Mutational analysis of a minibinder against a DUF4178 domain-containing protein

The target is a DUF4178 domain-containing protein from Verrucomicrobiaceae, used here as the sequence: MLAQEMKEHFTFGSDIRLVADGHELDLHNNYDFQGVDYSVRDRSVILRWQRGGGDWVPKEIPSEVELRYDGVERFEFHRRDPEMPFTEDDCLASSGYWTDEDRGGGILVMPAAPEPGWLRAFQFQSGAVILIQAQEGHAAIKR

The starting design is a 64-residue minibinder: MTLLEQLKEEHKEEFEELLKIENPWKKMIKMFKILRDFSRENGLPPFEYEELRAAVEEYLEENQ

The predicted pose of the binder on its target:
């Protein structure tokens, strides 16, 4: 039995490409991270992205993307590198699973399925890291 | 000229600095910054961006 295995109802086709509900979305180049909401009472974490405004961004892609985790057992926010410009805060660098807690640096991997105890990790261009262990994760994509 | 050759010319100093980074996390962050900046400057469609990223990753692996 895979107790503590997180069941995510989406995948990342690469460390930046979210695959959900028939969409493949480049969260690094085409979306701006808006923030994270952690609710202790609801045991939930919600991450939100909005379609970016740059000339390189296709206009027909969905306007908003949310990833919602329920049954949250562990939520960590590792602070940004203080030397990075604040303009880097809304740029997702990579997503994967955090596998090397003992070394303090974390190594993201992209397996077909995570092993029990692995944390979903979102790493930002600012150096900030969000780590999540939860029962389930869902994507919500809005036009 | 390939996209990788163009990137190396347009961002020569940053790319040379990238090759010297030992910390894997910091190296990945720098790589993504260079790729993002190049893609924005050149209007790369997603397919070309992914091709370029793969070429950079292969180059980094070969030059470690």
């Amino acid at each position: 039995m895979l107790a503590q295995e997180m069941k995510e109802h989406f995948t990342f086709g690469s460390d930046i490409r979210l695959v959900a509900d028939g969409h493949e979305l480049d969260l690094h180049n085409n979306y701006d991270f808006q923030g994270v909401d952690y609710s202790v009472r609801d045991r939930s974490v919600i991450l939100r992205w909005q379609r970016g405004g740059g000339d390189w961004v296709p206009k027909e892609i969905p306007s908003e993307v949310e990833l919602r985790y329920d049954g949250v057992e562990r939520f960590e926010f590792h602070r940004r590198d203080p030397e990075m410009p604040f303009t880097e805060d809304d740029c997702l660098a990579s997503s994967g699973y955090w596998t090397d807690e003992d070394r303090g640096g974390g190594i993201l991997v992209m397996p077909a399925a995570p092993e029990p105890g692995w944390l979903r990790a979102f790493q930002f261009q600012s150096g900030a890291v969000i780590l999540i262990q939860a029962q389930e994760g869902h994507a919500a994509i809005k036009r | 000229m390939t996209l990788l050759e163009q990137l190396k010319e347009e961002h020569k100093e940053e790319f040379e600095e990238l090759l010297k980074i030992e910390n894997p996390w910091k190296k990945m962050i720098k790589m993504f910054k260079i790729l993002r900046d190049f893609s924005r400057e050149n209007g790369l469609p997603p397919f070309e961006y992914e091709e370029l990223r793969a070429a950079v990753e292969e180059y980094l692996e070969e030059n470690q």

All structures and changes in binding described here are computational predictions, not experimental observations.

As a variant of the starting design, Y49L is predicted to be a weaker binder. The binder's Y49, in helix 4, only grazes target I16, H28 and N29. With leucine there, the binder cannot be placed reliably, which suggests that even a lightly engaged aromatic ring is useful. The starting design remains the template, the best design so far and the one on which each new variant is built.

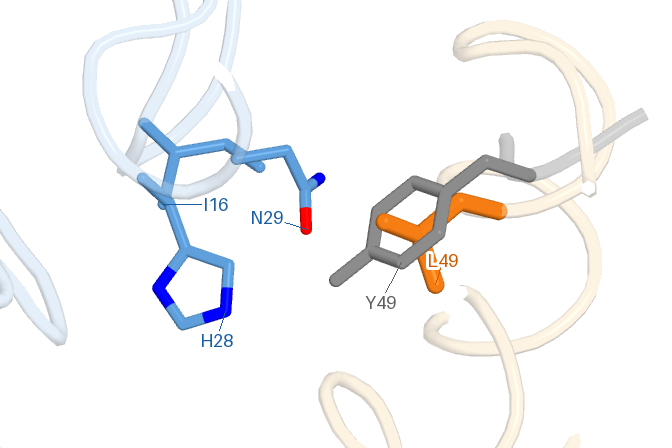
Binder mutation Y49L beside target I16, H28 and N29, with the old side chain in gray, the new one in orange and target residues in blue. Here and below, any dashes link polar atoms that lie close in one sampled model; only those that persist from model to model count as bonds in the text.

Against the template, L3K is expected to lose on binding. The binder's L3 lies in helix 1 and has no lasting contact with the target, yet the lysine variant yields no dependable model of the complex. The contacts do not explain this loss.

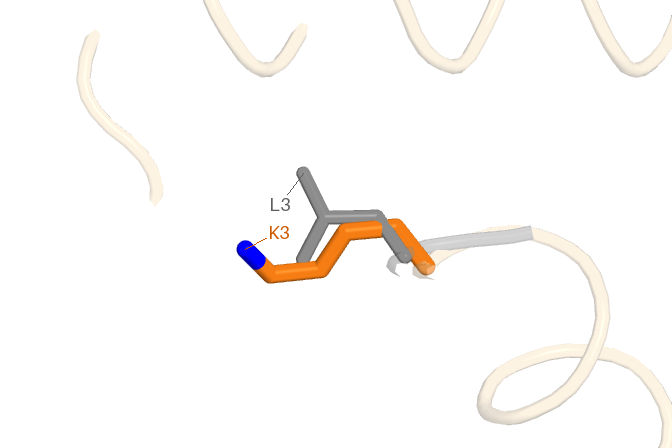
Binder mutation L3K, with no target residue near enough to be drawn.

Variant M28L/E50K shows a computed loss in affinity. The binder's M28, in helix 3, brushes target S94 and Q123, while its E50, in helix 4, forms a salt bridge with target R17. The variant's placement is uncertain, but lysine would replace that attraction with like charges, a plausible cost that cannot be separated from the effect of M28L.

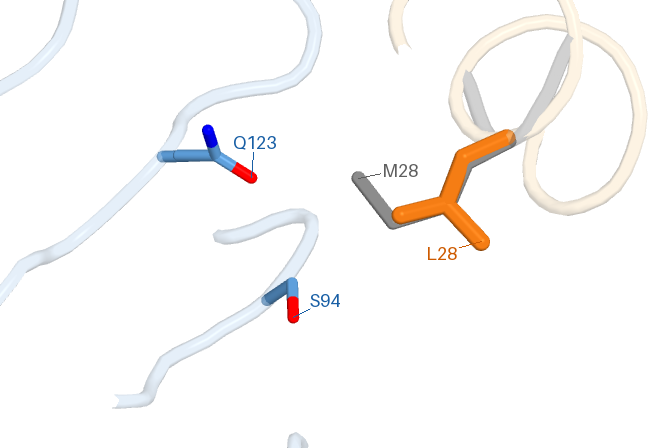
Binder mutation M28L, laid onto the template's pose, with target S94 and Q123.

If the binder acquires M28F/Y49V, the complex is predicted to be less stable. A rigid ring replaces the flexible methionine near target S94 and Q123, and a short, branched valine replaces the tyrosine near target I16, H28 and N29. No trustworthy bound arrangement emerges, so crowding at one site and lost reach at the other remain conjectures.

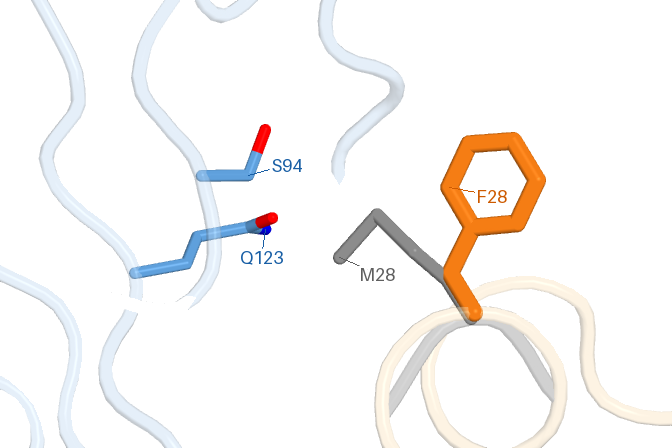
Binder mutation M28F, laid onto the template's pose, with target S94 and Q123.

Engineered into the template, Y49F/E50M loosens modelled binding. These helix 4 mutations remove the tyrosine hydroxyl and the carboxylate that pairs with target R17, and the binder's position becomes uncertain. This part of the target may need polar partners as well as hydrophobic bulk, although either mutation could be responsible.

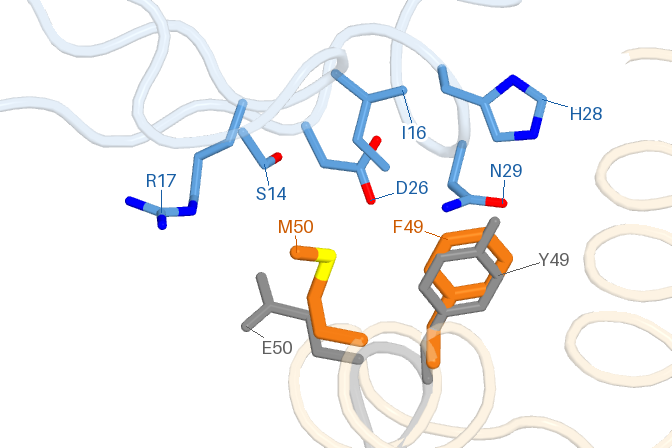
Binder mutations Y49F/E50M, laid onto the template's pose, with target S14, I16, R17, D26, H28 and N29.

On evaluation, W25R/I29F is predicted to bind more weakly than the template. In helix 3, the binder's W25 rests against target Q123 and G127, and its I29 meets target Q125 through packing and a backbone hydrogen bond. The variant has no well-defined binding mode, perhaps because arginine replaces the broad indole poorly or phenylalanine is too bulky. The starting design is still the template.

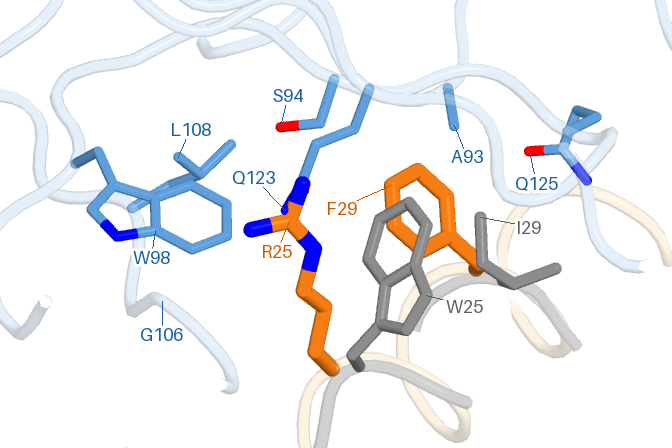
Binder mutations W25R/I29F, laid onto the template's pose, with target residues including W98, G106, Q123 and Q125.

As a variant of the template, F32R/F47E is a far stronger predicted binder. In helix 3, the binder's F32 simply lies against target A93, whereas arginine forms a salt bridge with target D15, a backbone hydrogen bond with target H28 and a hydrogen bond to the backbone of A93. Binder position 47, in helix 4, makes no persistent contact before or after. The new polar bonds may help, but an indirect benefit from the glutamate is also possible. Both mutations enter the template.

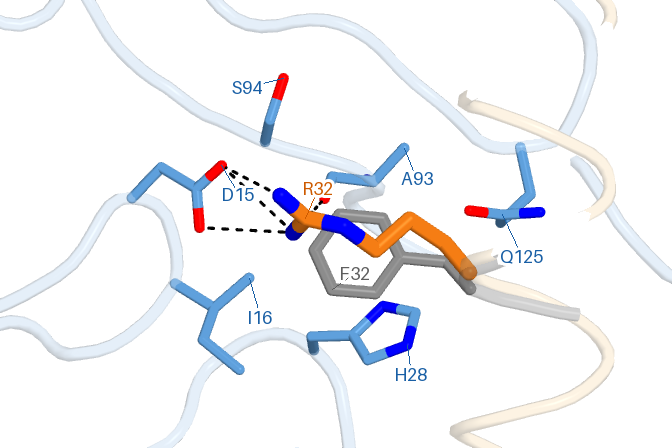
Binder mutation F32R with target D15, I16, H28, A93, S94 and Q125.

Against the new template, M28A/R40M is expected to lose heavily on binding. The binder's M28 now packs against target Q123, and its R40, also in helix 3, lies on target W56 while hydrogen bonding to the backbone of target N29. The variant cannot be positioned with confidence. Alanine presumably gives up packing, and methionine cannot donate arginine's hydrogen bond.

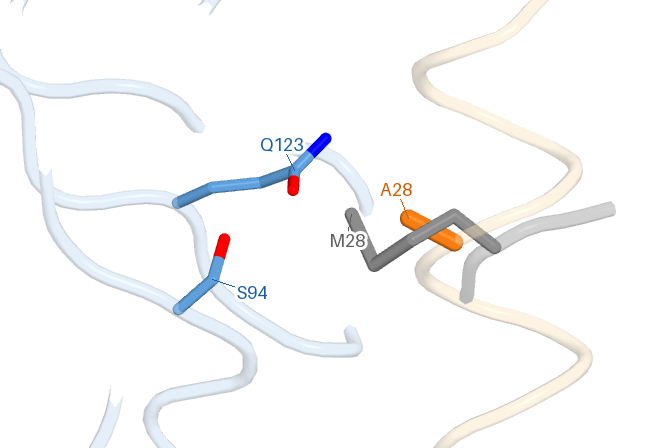
Binder mutation M28A with target S94 and Q123.

Variant R40N/R53H shows a large loss in computed affinity. It shortens both the binder's R40, which reaches target N29 and W56, and its R53 in helix 4, which pairs with target D15. No reliable complex is obtained. Asparagine and a mostly neutral histidine probably lack the reach and charge these sites favor, though their separate costs are unknown.

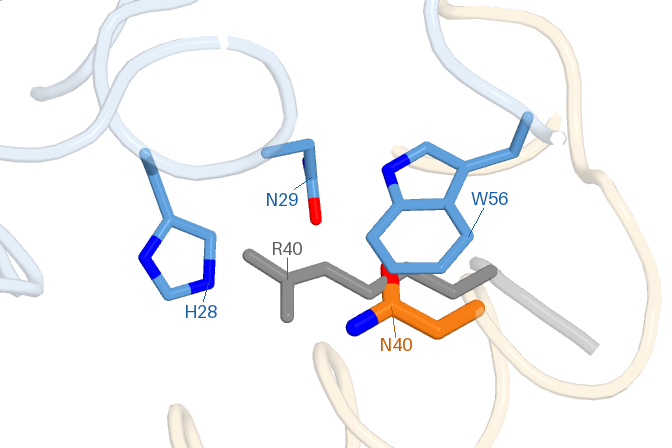
Binder mutation R40N with target H28, N29 and W56.

Assuming the binder acquires R36Q/P46K, the modelled complex is much less stable. The binder's R36, in helix 3, leans on target H28 and forms a salt bridge with target E88, while its P46, in helix 4, touches target R17. The new contacts are unresolved, but glutamine cannot keep the ion pair, and lysine may be repelled by R17.

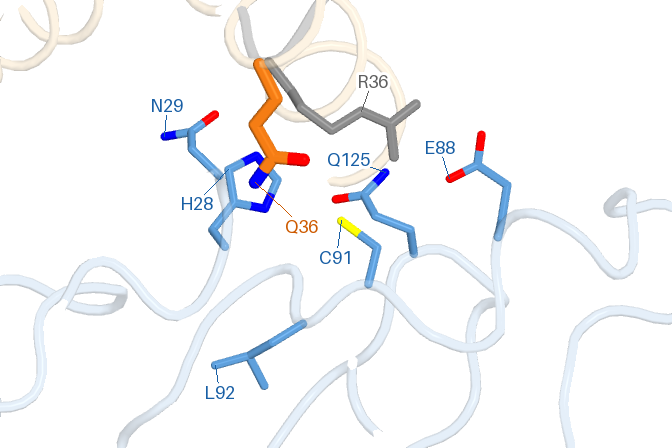
Binder mutation R36Q, laid onto the template's pose, with target residues including H28, N29 and E88.

Introduced into the template, R36Y/Y49H is predicted to loosen binding greatly. The charge facing target E88 is again removed, and the binder's Y49, which sits against target I16 in this template, becomes a smaller, more polar ring. Either change could explain why the variant finds no convincing position on the target.

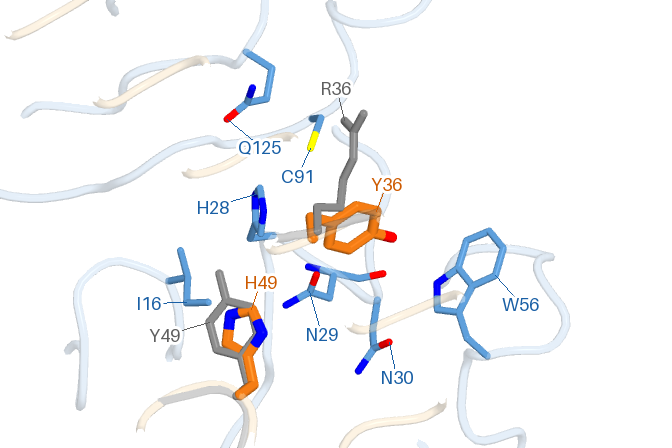
Binder mutations R36Y/Y49H, laid onto the template's pose, with target residues including I16, H28 and N29.

When P46L is evaluated, it is predicted to bind more strongly than the template. Leucine keeps the proline's contact with target R17 and extends to target D26, and the binder's Y49 gains packing against target H28. A larger, uncharged side chain appears to cover this patch more fully. The gain belongs to this single mutation, which is carried forward.

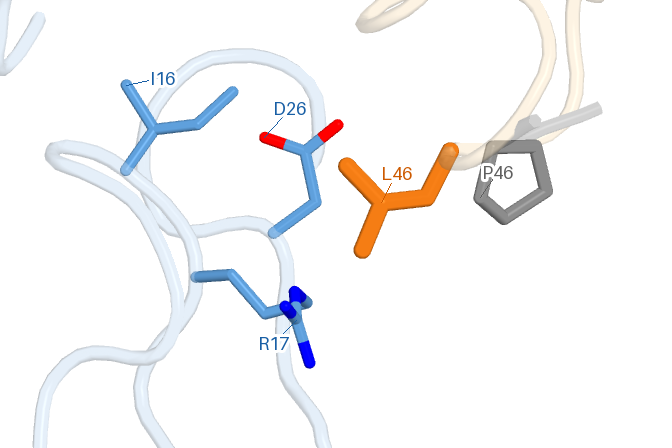
Binder mutation P46L with target I16, R17 and D26.

As a variant of this template, R32N/L46K is a far weaker modelled binder. Asparagine still bonds to the backbone of target A93 and engages target H28, but the salt bridge with target D15 becomes a hydrogen bond. Lysine pairs with target E24, yet loses the packing against target D26 and brings positive charge close to target R17. The binder also loses Y49's packing against H28 and E50's hydrogen bond to target S14. Repulsion may unsettle helix 4, although R32N could contribute.

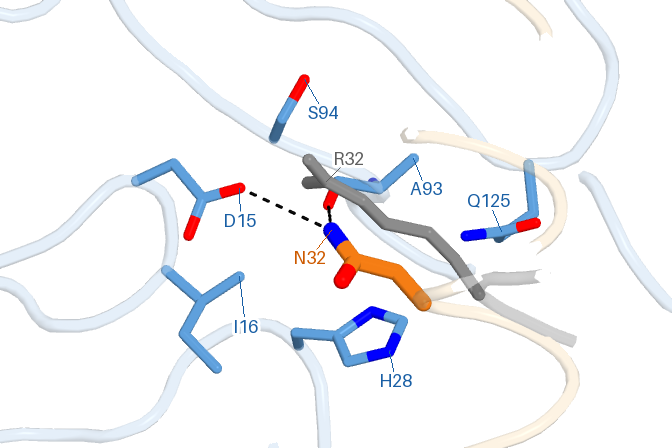
Binder mutation R32N with target D15, I16, H28, A93, S94 and Q125.

Against the template, S39K/R40K is expected to lose on binding by a wide margin. In binder helix 3, K39 packs against target N29, which serine only skims, and K40 keeps the arginine's contact with target W56. The binder's Y49 loses its packing against target H28. These modest changes do not readily explain so large a loss.

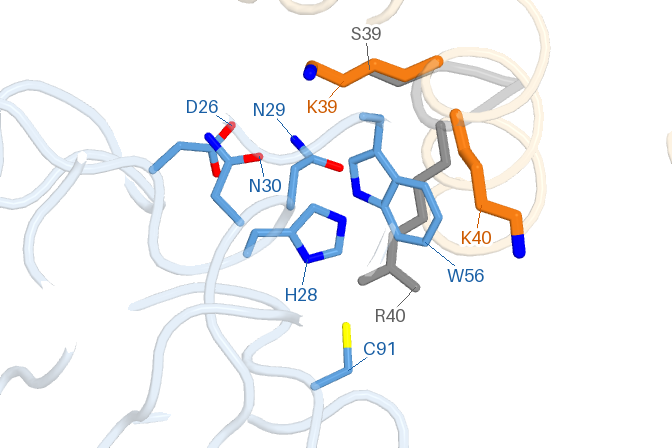
Binder mutations S39K/R40K with target residues including H28, N29 and W56.

Variant L46M/E50Q brings a predicted loss in affinity. Methionine covers target R17 and D26 as leucine does. Glutamine, however, makes only glancing contact with target S14 and R17, where glutamate provides a hydrogen bond and a salt bridge. The missing charge is the likelier cause, though it is not tested alone.

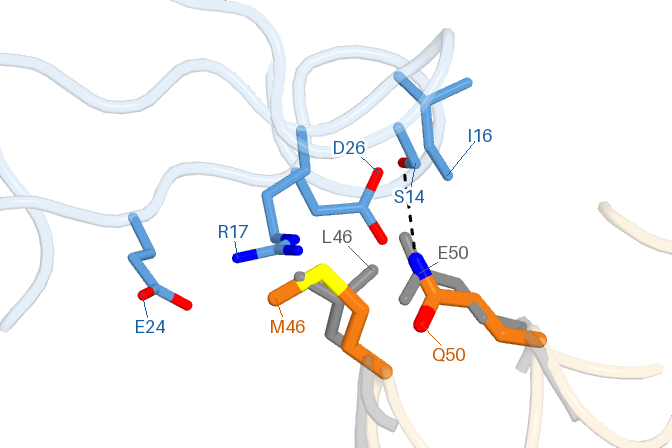
Binder mutations L46M/E50Q with target S14, I16, R17, E24 and D26.

If the binder acquires L3K/M28Q, the complex is computed to be more stable. Neither new residue holds a contact with the target, and the methionine's faint touch on target Q123 disappears. Nearby, the binder's I29 gains packing against Q123 and its R32 against target A93, suggesting that helix 3 settles more closely. Since L3K alone is unfavorable in the starting design, M28Q may be responsible, but the backgrounds differ. Both mutations join the template.

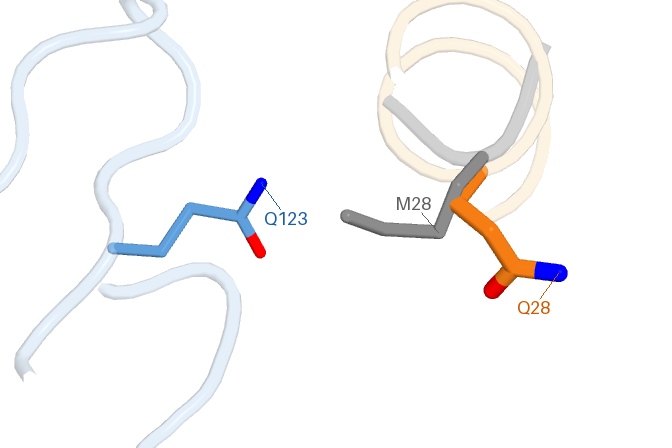
Binder mutation M28Q with target Q123.

Engineered into the template, R32F/L46P sharply loosens predicted binding. Phenylalanine trades the polar bonds to target D15 and A93 for packing against A93 and target S94, while proline gives up leucine's contacts with target I16, R17 and D26. The binder shifts: its W25 reaches target G106, but its Y49 loses packing and hydrogen bonding with target H28, and its E50 loses the bond to target S14. A poorer seat for helix 4 plausibly accounts for part of the loss.

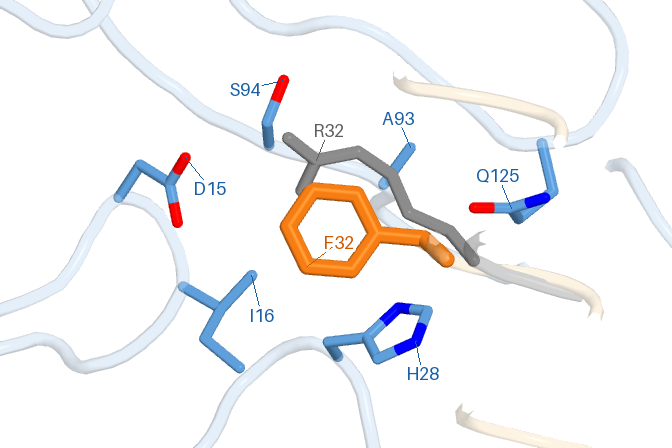
Binder mutation R32F with target D15, I16, H28, A93, S94 and Q125.

On evaluation, R40S/R53F is expected to bind much more weakly than the template. Serine still touches target W56 but lacks arginine's hydrogen bonds to the backbone of target H28 and N29. Phenylalanine forfeits the salt bridge with target D15 and finds no stable partner. The binder's R32 moves its packing from target A93 to H28, and its I29 leaves target Q123. The result again suggests a need for long, basic side chains at one or both mutated sites.

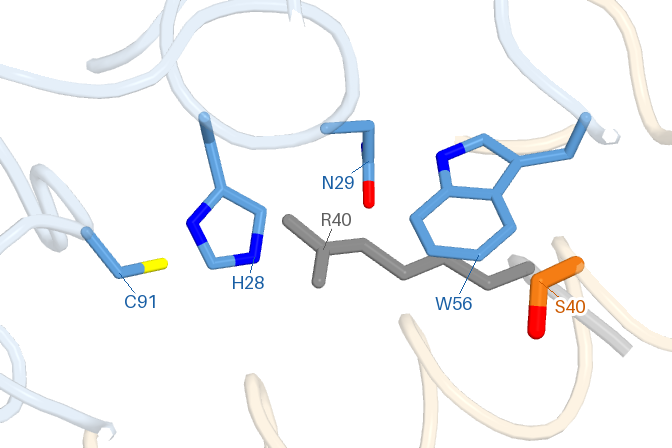
Binder mutation R40S with target H28, N29, W56 and C91.

As a variant of the template, M31K/R32F is predicted to be a stronger binder. Binder position 31, in helix 3, has no sustained target contact as either residue. Phenylalanine again exchanges the polar bonds to target D15 and A93 for packing against A93 and target S94. The binder's Y49 loses packing against target N29, but its W25 gains target G106, and its Q28 and R40 gain hydrogen bonds to target Q123 and N29, respectively. The contrast with R32F/L46P could reflect the retained leucine, the new lysine or both. Both mutations are kept.

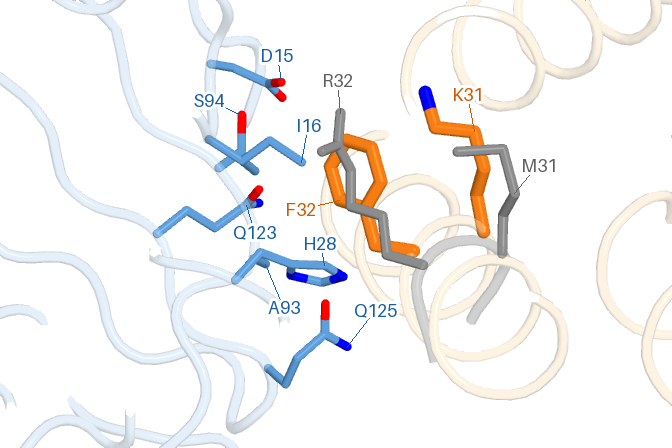
Binder mutations M31K/R32F with target residues including D15, H28, A93, S94 and Q123.

This variant is the best design overall and is predicted to bind far better than the start, with a confidently modelled interface. Its net mutations are L3K/M28Q/M31K/P46L/F47E, giving the sequence: MTKLEQLKEEHKEEFEELLKIENPWKKQIKKFKILRDFSRENGLPLEEYEELRAAVEEYLEENQ

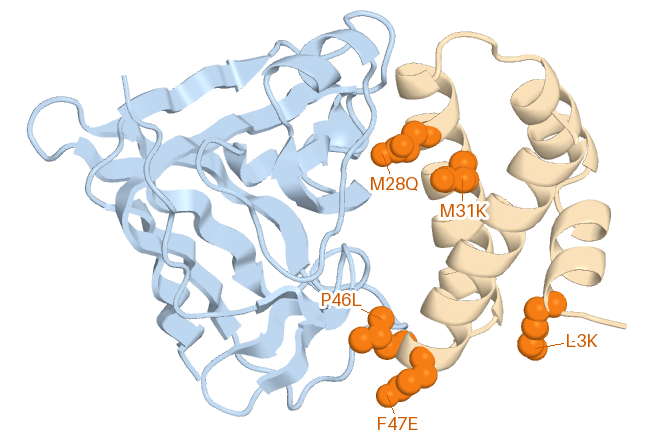
The whole final complex, with the target in pale blue, the binder in pale orange and side chains that differ from the start as orange spheres.

The predictions favor a binder that combines packing with complementary charges along helices 3 and 4. On helix 3, the broad ring of W25 covers target W98, G106, Q123 and V129, the amide of Q28 bonds to target Q123, and the aliphatic I29 lies against target Q123 and Q125. Binder position 32 accepts phenylalanine or arginine depending on the surrounding sequence, so its salt bridge is dispensable. Arginine is favored at binder position 36, opposite target E88, and at 40, where it can lie on target W56 while bonding to target H28 and N29.

On helix 4, the predictions favor leucine at 46 against target I16, R17 and D26, the only improvement traced to a single mutation. They also favor tyrosine at 49 for packing and hydrogen bonding with target H28, glutamate at 50 for target S14 and R17, and arginine at 53 for target D15. The binder's K3, K31 and E47 are retained without steady target contacts, and their individual contributions to this design are unknown.

Most of the evidence on what to avoid comes from paired mutations. With that limit, the predictions disfavor lysine at binder positions 46 or 50 beside target R17, a neutral residue at 50, a smaller side chain at 49, and replacement of the arginines at 36, 40 and 53.